# Side-chain changes in a nanobody against an HPt domain protein

The target is an HPt (histidine phosphotransfer) domain-containing protein from *Polaribacter reichenbachii*, and the sequence used here may be a single domain of it.

Target sequence: MCRGNKESILKMVEVFIDQIPKFINELNTAFSDNDLLKIKNEVHKIKPTVHFFGAFKLKEQLLVIDGKTVNELGEIDLKHIIKNINFYASEVINELKTDYKIN

The site is mostly helical. It combines hydrophobic residues, including Ile9, Met12, Val15, Phe16, Ile46, Pro48, Phe52 and Phe53, with polar and charged ones such as Lys11, Gln19, His51, Glu95 and Asp99. The binder is a nanobody of 119 residues, with three complementarity-determining regions (CDRs).

Starting design: QVQLVESGGGLVQAGGSLRLSCAASGYTFNIILIGWYRQAPGKERELVAGILTFSGATYYADSVKGRFTISRDNAKNTVYLQMNSLKPEDTAVYYCAALRRGGRLSLYWGQGTQVTVSS

Predicted starting complex, target first:
Amino acid sequence: MCRGNKESILKMVEVFIDQIPKFINELNTAFSDNDLLKIKNEVHKIKPTVHFFGAFKLKEQLLVIDGKTVNELGEIDLKHIIKNINFYASEVINELKTDYKIN
Amino acid sequence: QVQLVESGGGLVQAGGSLRLSCAASGYTFNIILIGWYRQAPGKERELVAGILTFSGATYYADSVKGRFTISRDNAKNTVYLQMNSLKPEDTAVYYCAALRRGGRLSLYWGQGTQVTVSS
């Protein structure tokens, strides 16, 4: 009864990677709004998912944010960190699309 | 290694509702997405709804948007599919499926539960 497992896996992978742009959009909006609490909450929400597919560079940037209080976030170069998150998220999407041949 | 047990299927009149349950057991800690597939006779299996285990973000096929709702009870390792406004074309065997990441991605299936929607 496991016919079509590869195609079923591909569909679920597509659902999974579709969430990365949604996270990025929410994060960028929160940064534009200067909503530091929302930035921290969005990072906390996605961190476990990023861990599971081994996006080491993306994870490192998220941990910088996750490891700081809201007050401490106001004291760091948050713009640079957000820029890095955008870049590495795009790389994760491309790697998964390549690995699973998704157009 | 992952066992998925569906329940809640049955016969219902068009316009009615059913709630499917999928209980997961075994090596569940690396499940990243749980969802519901359905397969009507002579058709290919299609993903109708899914939920990410860590964020709660959901997916719905266009044919069920607004009528079906997927949800998860973290304490019970159970995923639900609330199916409202059922139509005869929703008649299918519904399968719970879990996408698990160990060293590679693996997809696990339940045995299926029949949903029949009469006119």
């Amino acid at each position: 009864m496991c016919r079509g497992n590869k195609e079923s896996i591909l569909k679920m992978v597509e659902v999974f990677i579709d969430q990365i742009p949604k996270f990025i959009n929410e994060l960028n909006t929160a940064f534009s709004d200067n909503d530091l609490l929302k930035i921290k909450n969005e990072v906390h929400k996605i961190k476990p998912t990023v861990h599971f597919f081994g996006a080491f560079k993306l994870k490192e940037q998220l941990l910088v944010i996750d490891g700081k209080t809201v007050n401490e976030l106001g004291e760091i170069d948050l713009k640079h960190i957000i820029k890095n998150i955008n870049f590495y998220a795009s790389e994760v999407i491309n790697e998964l699309k390549t690995d699973y041949k998704i157009n | 290694q992952v066992q998925l047990v569906e329940s809640g299927g049955g016969l219902v009149q068009a316009g009615g509702s059913l709630r499917l349950s999928c209980a997961a057991s075994g090596y569940t800690f690396n499940i990243i997405l749980i969802g519901w597939y359905r397969q009507a006779p002579g058709k290919e299996r299609e993903l109708v709804a899914g939920i990410l285990t860590f964020s709660g973000a959901t997916y719905y096929a266009d044919s069920v948007k607004g009528r079906f709702t997927i949800s998860r009870d973290n304490a019970k390792n159970t995923v639900y599919l609330q199916m409202n406004s059922l139509k005869p074309e929703d008649t299918a065997v519904y399968y719970c499926a879990a996408l698990r990441r160990g060293g590679r991605l693996s997809l696990y299936w339940g045995q299926g539960t029949q949903v029949t929607v009469s006119s």

Numbering runs sequentially along each chain. All structures and outcomes are in silico predictions, with binding estimated from a model's assessment of the interface rather than measured. Each variant is made from the baseline, the best design up to that point, and compared with it. The first baseline is the starting design, which the model cannot place reliably on the target.

## G103R

Replacing Gly103 in CDR3 with arginine improves predicted binding, and the variant becomes the baseline. The nanobody now has a credible position on the target, yet Arg103 makes no consistent contact there, so its own interactions do not explain the gain.

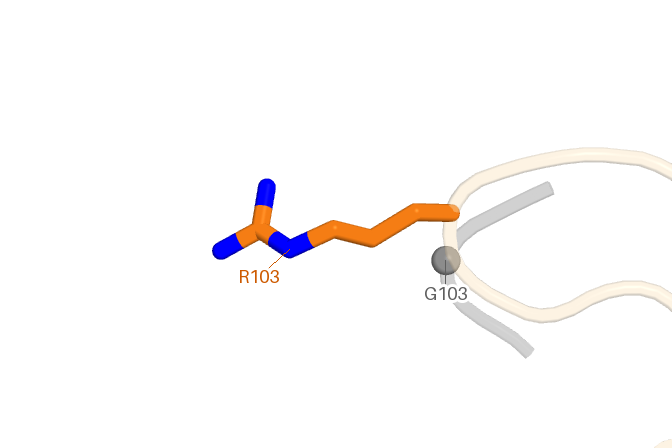
G103R, with the old residue in gray and the new in orange; target residues, blue in the close-ups, are too distant to be drawn here. The close-ups each come from a single predicted structure, whose polar contacts are dashed; the text goes by what most predictions agree on, which may be fewer bonds.

## L99F

The CDR3 change L99F ranks far lower than the baseline and is discarded. Leu99 rests against the target's Met12, whereas the phenylalanine variant has no dependable placement. A large, rigid ring may be more than this position can accommodate.

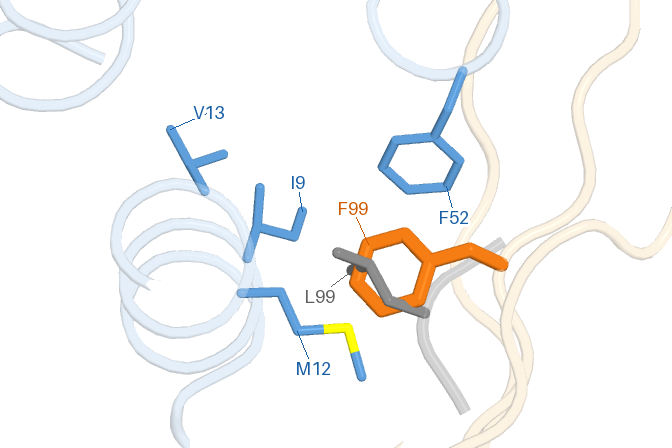
L99F with target residues Ile9, Met12, Val13 and Phe52.

## Y59F

With Y59F in CDR2, computed binding goes down sharply, and the tyrosine stays. Tyr59 lies against Lys11 and Val15 of the target; with phenylalanine, the model is unsure where the nanobody sits. Only the hydroxyl is removed, which suggests that it matters, although no hydrogen bond is seen that would explain why.

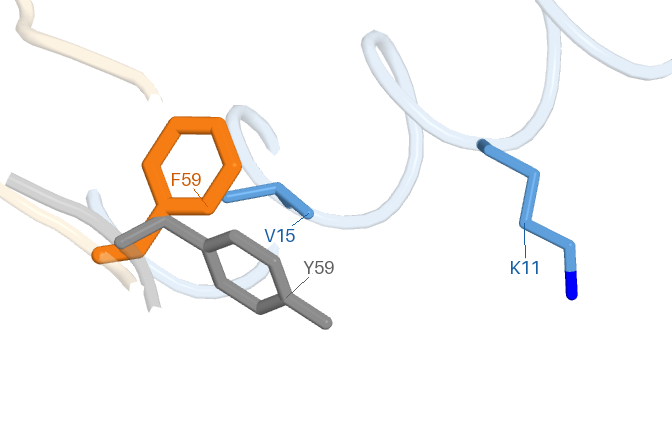
Y59F beside the target's Lys11 and Val15.

## F54Y

Adding a hydroxyl to CDR2 through F54Y is expected to hurt, so the change is not kept. Phe54 packs against the target's Pro48 and Phe52, and the tyrosine variant yields no reliable complex. Both partners are nonpolar, so a hydroxyl here might lose contact with water and gain nothing in return.

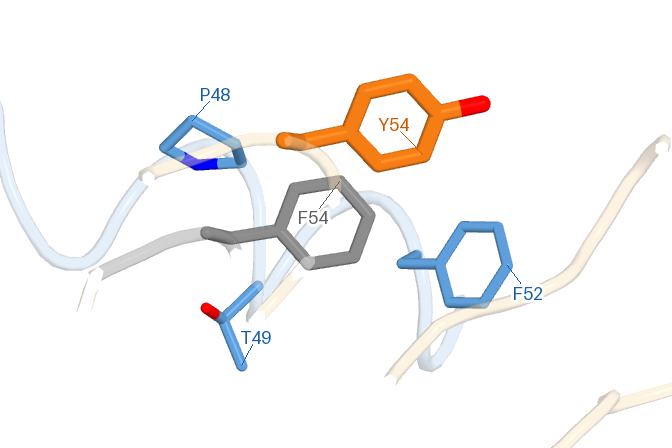
F54Y with Pro48, Thr49 and Phe52 of the target.

## L52G

Predicted binding is reduced by L52G in CDR2, and the baseline stands. The binder's Leu52 contacts the target's Phe16 and Gln19, while the glycine variant cannot be positioned with confidence. Glycine both removes a hydrophobic side chain and frees the backbone, and either effect could be responsible.

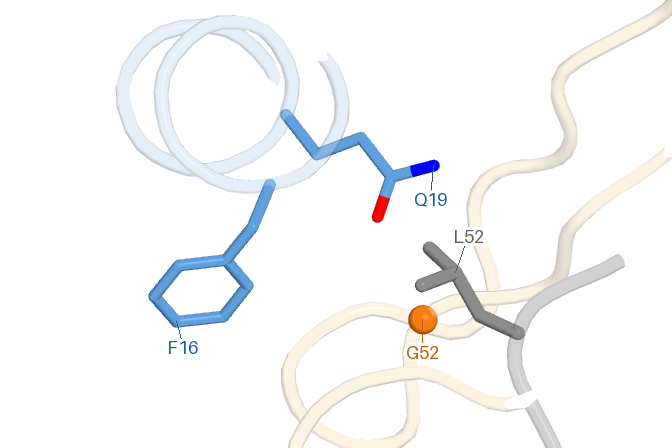
L52G near target residues Phe16 and Gln19.

## Y59V

The Y59V variant ranks much lower and is set aside. In place of the tyrosine's packing against target Lys11 and Val15, there is no well-defined interface. Valine is short and branches close to the backbone, so it probably cannot span the same surface.

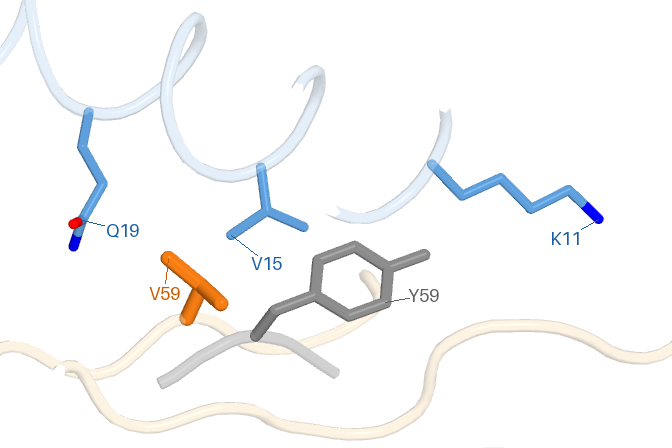
Y59V with the target's Lys11, Val15 and Gln19.

## S55M

Computed binding goes up with S55M in CDR2, and this change joins G103R in the baseline. Ser55 only grazes the target's Gln19 and Lys45, whereas methionine packs against Gln19 and Ile46. Its long, flexible, nonpolar side chain appears to reach surface that serine leaves uncovered. Elsewhere, the binder's Ile32 and Leu105 both gain contact with target Phe53.

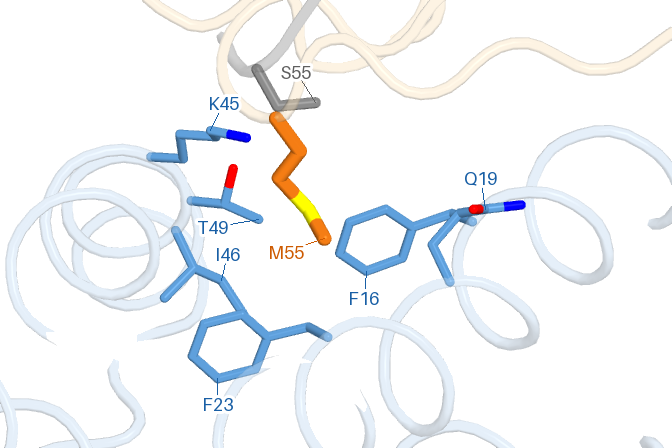
S55M among target residues Phe16, Gln19, Phe23, Lys45, Ile46 and Thr49.

## M55F

At the same position, M55F greatly reduces predicted binding, so methionine is retained. Phenylalanine keeps the contact with target Ile46 but loses Gln19. The binder's Phe29 also leaves target Phe52, while its Ile32 gains that contact and its Arg101 forms a hydrogen bond to the backbone of target Phe53. Hydrophobicity alone therefore seems insufficient: a rigid ring may be unable to follow the surface as methionine does.

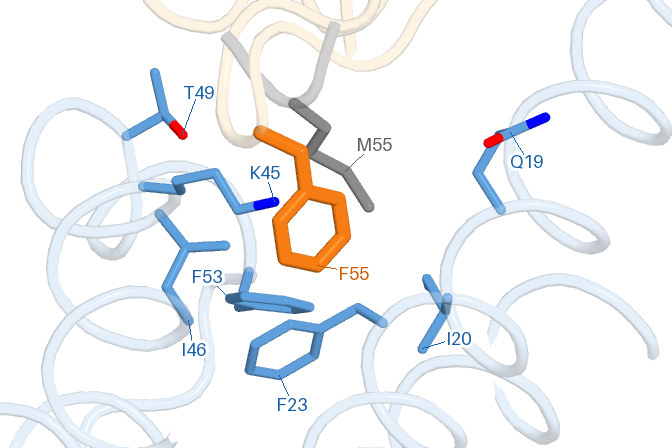
M55F with target residues including Gln19, Ile46, Thr49 and Phe53.

## I32V

Shortening a CDR1 side chain by I32V is expected to hurt considerably, and the variant is dropped. Ile32 contacts the target's Phe16 and Phe53, while valine contacts Phe52 and Phe53. The binder's Met55 also loses its packing against target Gln19. A single carbon atom may thus affect how both CDR1 and CDR2 settle on this aromatic patch.

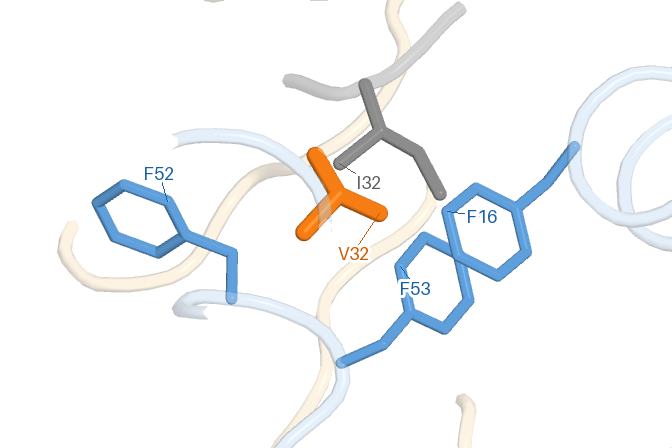
I32V beside the target's Phe16, Phe52 and Phe53.

## Y59L

Y59L sends computed binding steeply down and is not carried forward. In this baseline Tyr59 packs against target Val15, and with leucine the nanobody's placement becomes uncertain. Since phenylalanine, valine and leucine all rank far lower, the position seems to need the reach or polar tip of tyrosine as well as nonpolar surface.

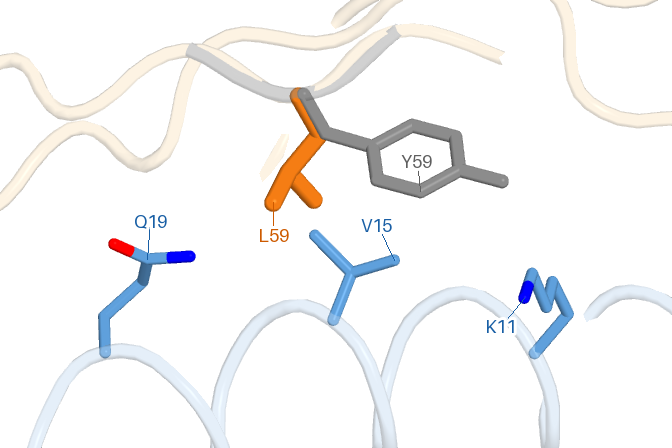
Y59L laid onto the earlier design's pose, with target residues Lys11, Val15 and Gln19.

## L105E

The CDR3 variant L105E ranks far below the baseline, which keeps its leucine. Leu105 sits against the rings of target Phe53 and Tyr100, and no convincing complex emerges with glutamate. A likely reason is the cost of stripping water from a carboxylate to place it on a largely nonpolar surface.

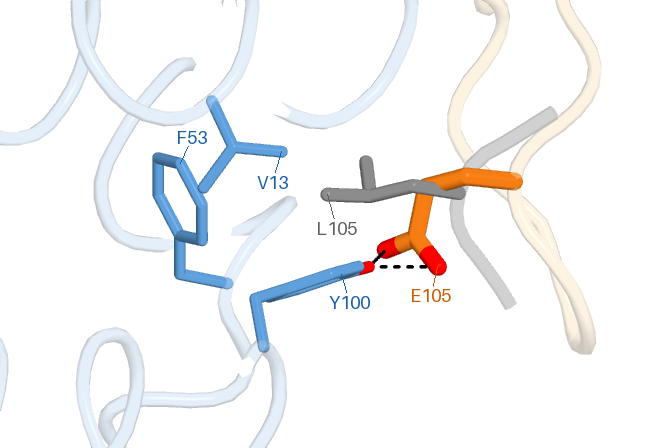
L105E with Val13, Phe53 and Tyr100 of the target.

## L99P

Predicted binding is improved by L99P, which enters the baseline. Leucine contacts target Met12, whereas proline contacts Ile9 and Phe52, and the nanobody shifts on the site. The binder's Ile32 exchanges target Phe16 for Thr49 and Phe52, and its Leu52 picks up target Met12. Binder residues Phe29 and Asn30 lose their contact with target Phe52.

Proline is compact and restricts the backbone, so it may shape the base of CDR3 favorably where phenylalanine seems too bulky. With so much rearranged, the gain cannot be assigned to one contact.

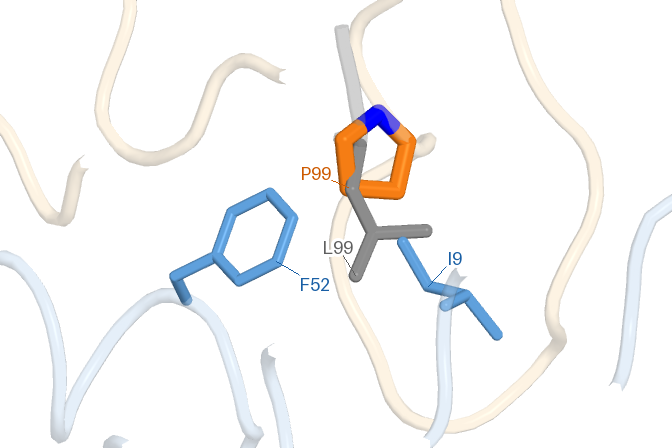
L99P, with the old binder laid onto the new pose, beside target residues Ile9 and Phe52.

## G50N

G50N in CDR2 ranks lower and is not adopted. Gly50 lies at the limit of contact with target Met12, and asparagine only brushes Lys11 and Val15. The nanobody moves, so that its Leu52 trades target Met12 and Phe16 for Gln19, and its Met55 loses target Thr49. Binder Tyr59 and Pro99 gain contact with target Val15 and Met12, respectively. The added side chain plausibly displaces CDR2 from better hydrophobic packing.

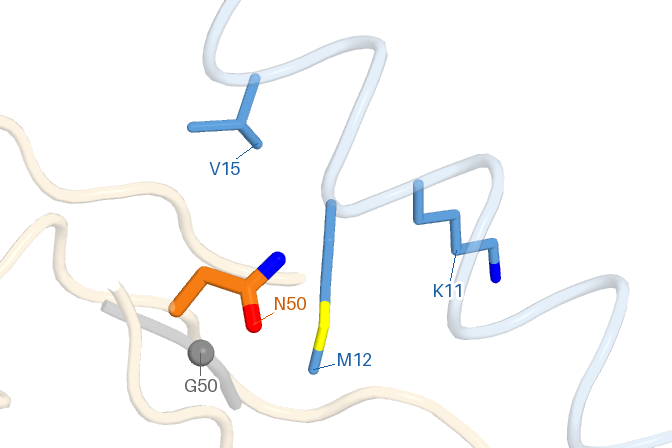
G50N with the target's Lys11, Met12 and Val15.

## R100K

Predicted binding is essentially unchanged by R100K in CDR3, and the baseline keeps arginine. Both side chains make only marginal contact with target Phe52. A neutral result is consistent with a change that preserves charge at a position contributing little direct contact.

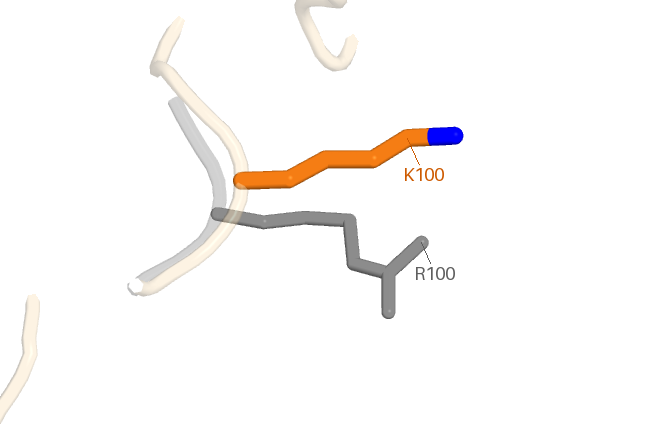
R100K, with no target residue near enough to be drawn.

## I51R

With I51R in CDR2, computed binding falls a long way, and isoleucine is retained. Neither residue does more than skim target Met12. The losses appear in CDR3, where Arg103 engages the target in the current baseline: it gives up a hydrogen bond to the Phe53 backbone, a salt bridge with Glu95 and packing against Leu96. This isoleucine commonly faces a nanobody's core, so a charged replacement may disturb the support for the loops.

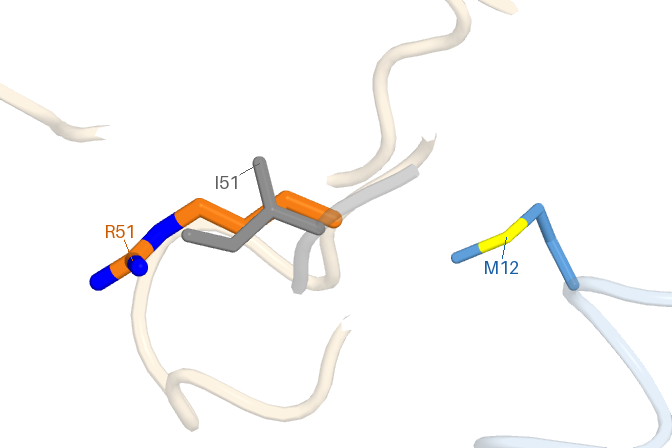
I51R near target residue Met12.

## R101E

Reversing a CDR3 charge with R101E leaves the ranking about the same, so the baseline is unaltered. Glutamate, like arginine, forms a hydrogen bond to target His51 and packs against Phe52. Packing against His51 is lost, as is a backbone hydrogen bond between binder Arg103 and target Tyr100. The sign of the charge seems to matter little here.

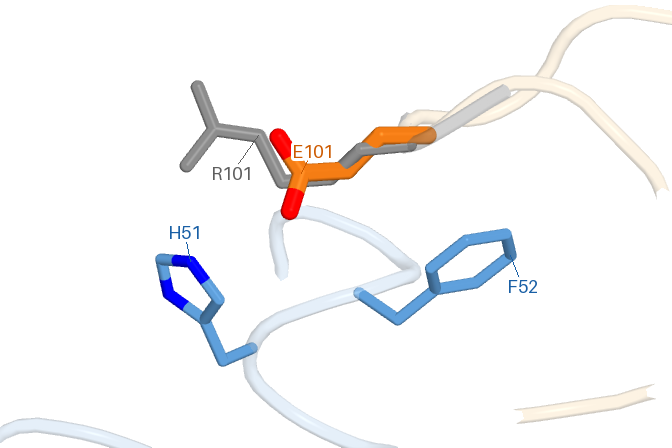
R101E with the target's His51 and Phe52.

## I32L

The I32L variant has much lower predicted binding and is discarded. Ile32 now packs against target Pro48, Thr49 and Phe52, and leucine misses Thr49. In CDR3, Arg101 loses its hydrogen bond to target His51 and its packing against Phe52, while Gly102 loses its backbone hydrogen bond with that phenylalanine. Together with I32V, this suggests that both the length and the branching of isoleucine matter.

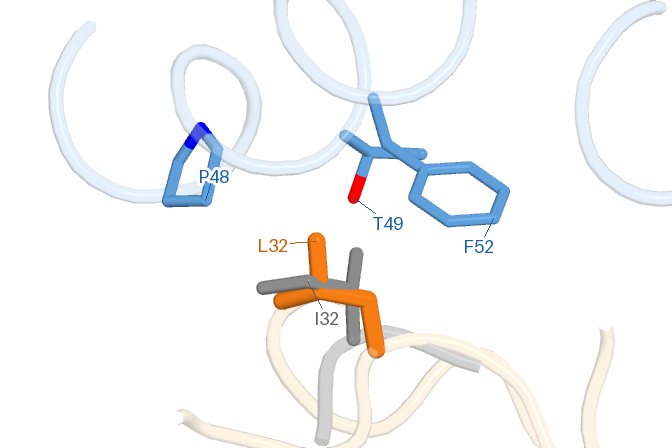
I32L beside target residues Pro48, Thr49 and Phe52.

## L33I

At the neighboring CDR1 position, L33I is expected to help, and the variant becomes the baseline. Leucine contacts target Met12; isoleucine keeps that contact and adds Phe52 and Phe53. The two residues are isomers, so the gain probably comes from a shape that better fits the aromatic patch.

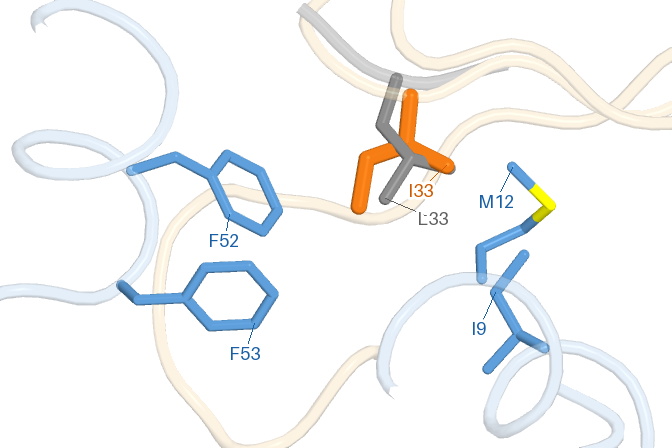
L33I with Ile9, Met12, Phe52 and Phe53 of the target.

## M55S

Restoring serine through M55S reduces predicted binding greatly, and methionine stays. Met55 covers target Phe16, Gln19, Ile46 and Thr49, whereas serine engages only Gln19, through packing and a hydrogen bond. As the nanobody shifts, its Phe54 moves from target Pro48 to Phe16, and its Leu47 from target Ser8 to Met12. Binder Tyr37 gains a hydrogen bond to the backbone of target Ser8, but Arg103 loses its salt bridge with target Asp99. The new hydrogen bonds apparently do not make up for methionine's broad packing.

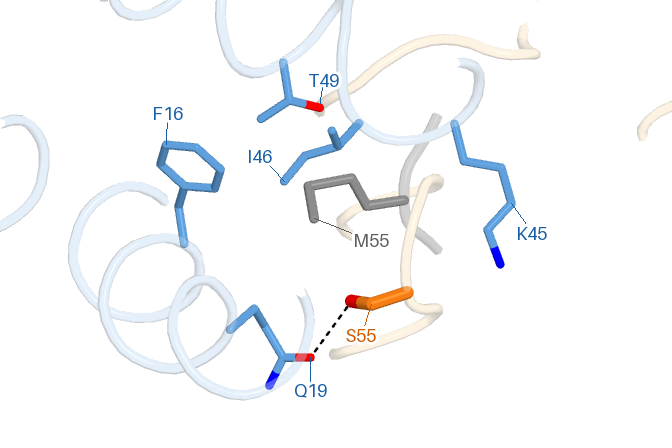
M55S among the target's Phe16, Gln19, Lys45, Ile46 and Thr49.

## The resulting design and its interface

The best design carries L33I, S55M, L99P and G103R. It ranks far higher than the starting design, and its interface is predicted with confidence.

Final design: QVQLVESGGGLVQAGGSLRLSCAASGYTFNIIIIGWYRQAPGKERELVAGILTFMGATYYADSVKGRFTISRDNAKNTVYLQMNSLKPEDTAVYYCAAPRRGRRLSLYWGQGTQVTVSS

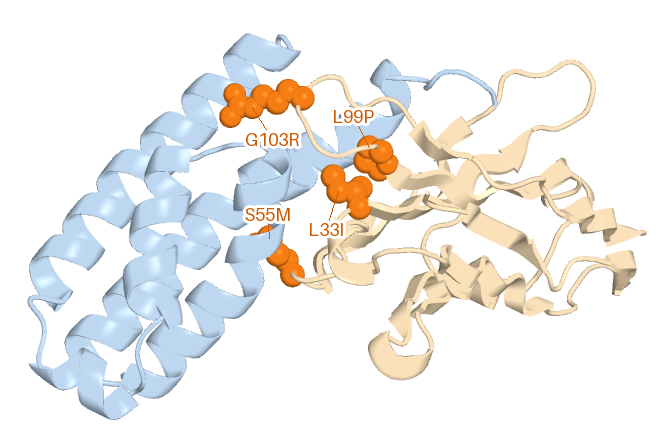
The whole final complex, with the target in pale blue, the binder in pale orange and the side chains that differ from the start as orange spheres.

The predictions favor closely fitted nonpolar side chains over the target's hydrophobic surface. In CDR1, Ile32 covers target Pro48, Thr49 and Phe52, and Ile33 covers Met12, Phe52 and Phe53. In CDR2, Leu52 meets target Met12, Val15 and Phe16, Phe54 meets Pro48, and flexible Met55 spans Phe16, Gln19, Ile46 and Thr49. Tyrosine is preferred at binder position 59, against target Lys11, over every replacement tried.

In CDR3, the predictions favor compact Pro99 and hydrophobic Leu105 against target Ile9 and Phe52, with polar contacts alongside. The backbone of binder Gly102 pairs with that of target Phe52, and binder Arg103 forms salt bridges with target Glu95 and Asp99, although these are absent when it is first introduced. The binder tolerates lysine at position 100 and glutamate at 101.

The binder changes that the predictions disfavor are phenylalanine at 55 or 99, a small residue at 52 or 55, added polarity or charge at 51, 54 or 105, and asparagine in place of Gly50. Even conservative changes need individual evaluation, since isoleucine ranks above leucine at both 32 and 33, and far above valine at 32.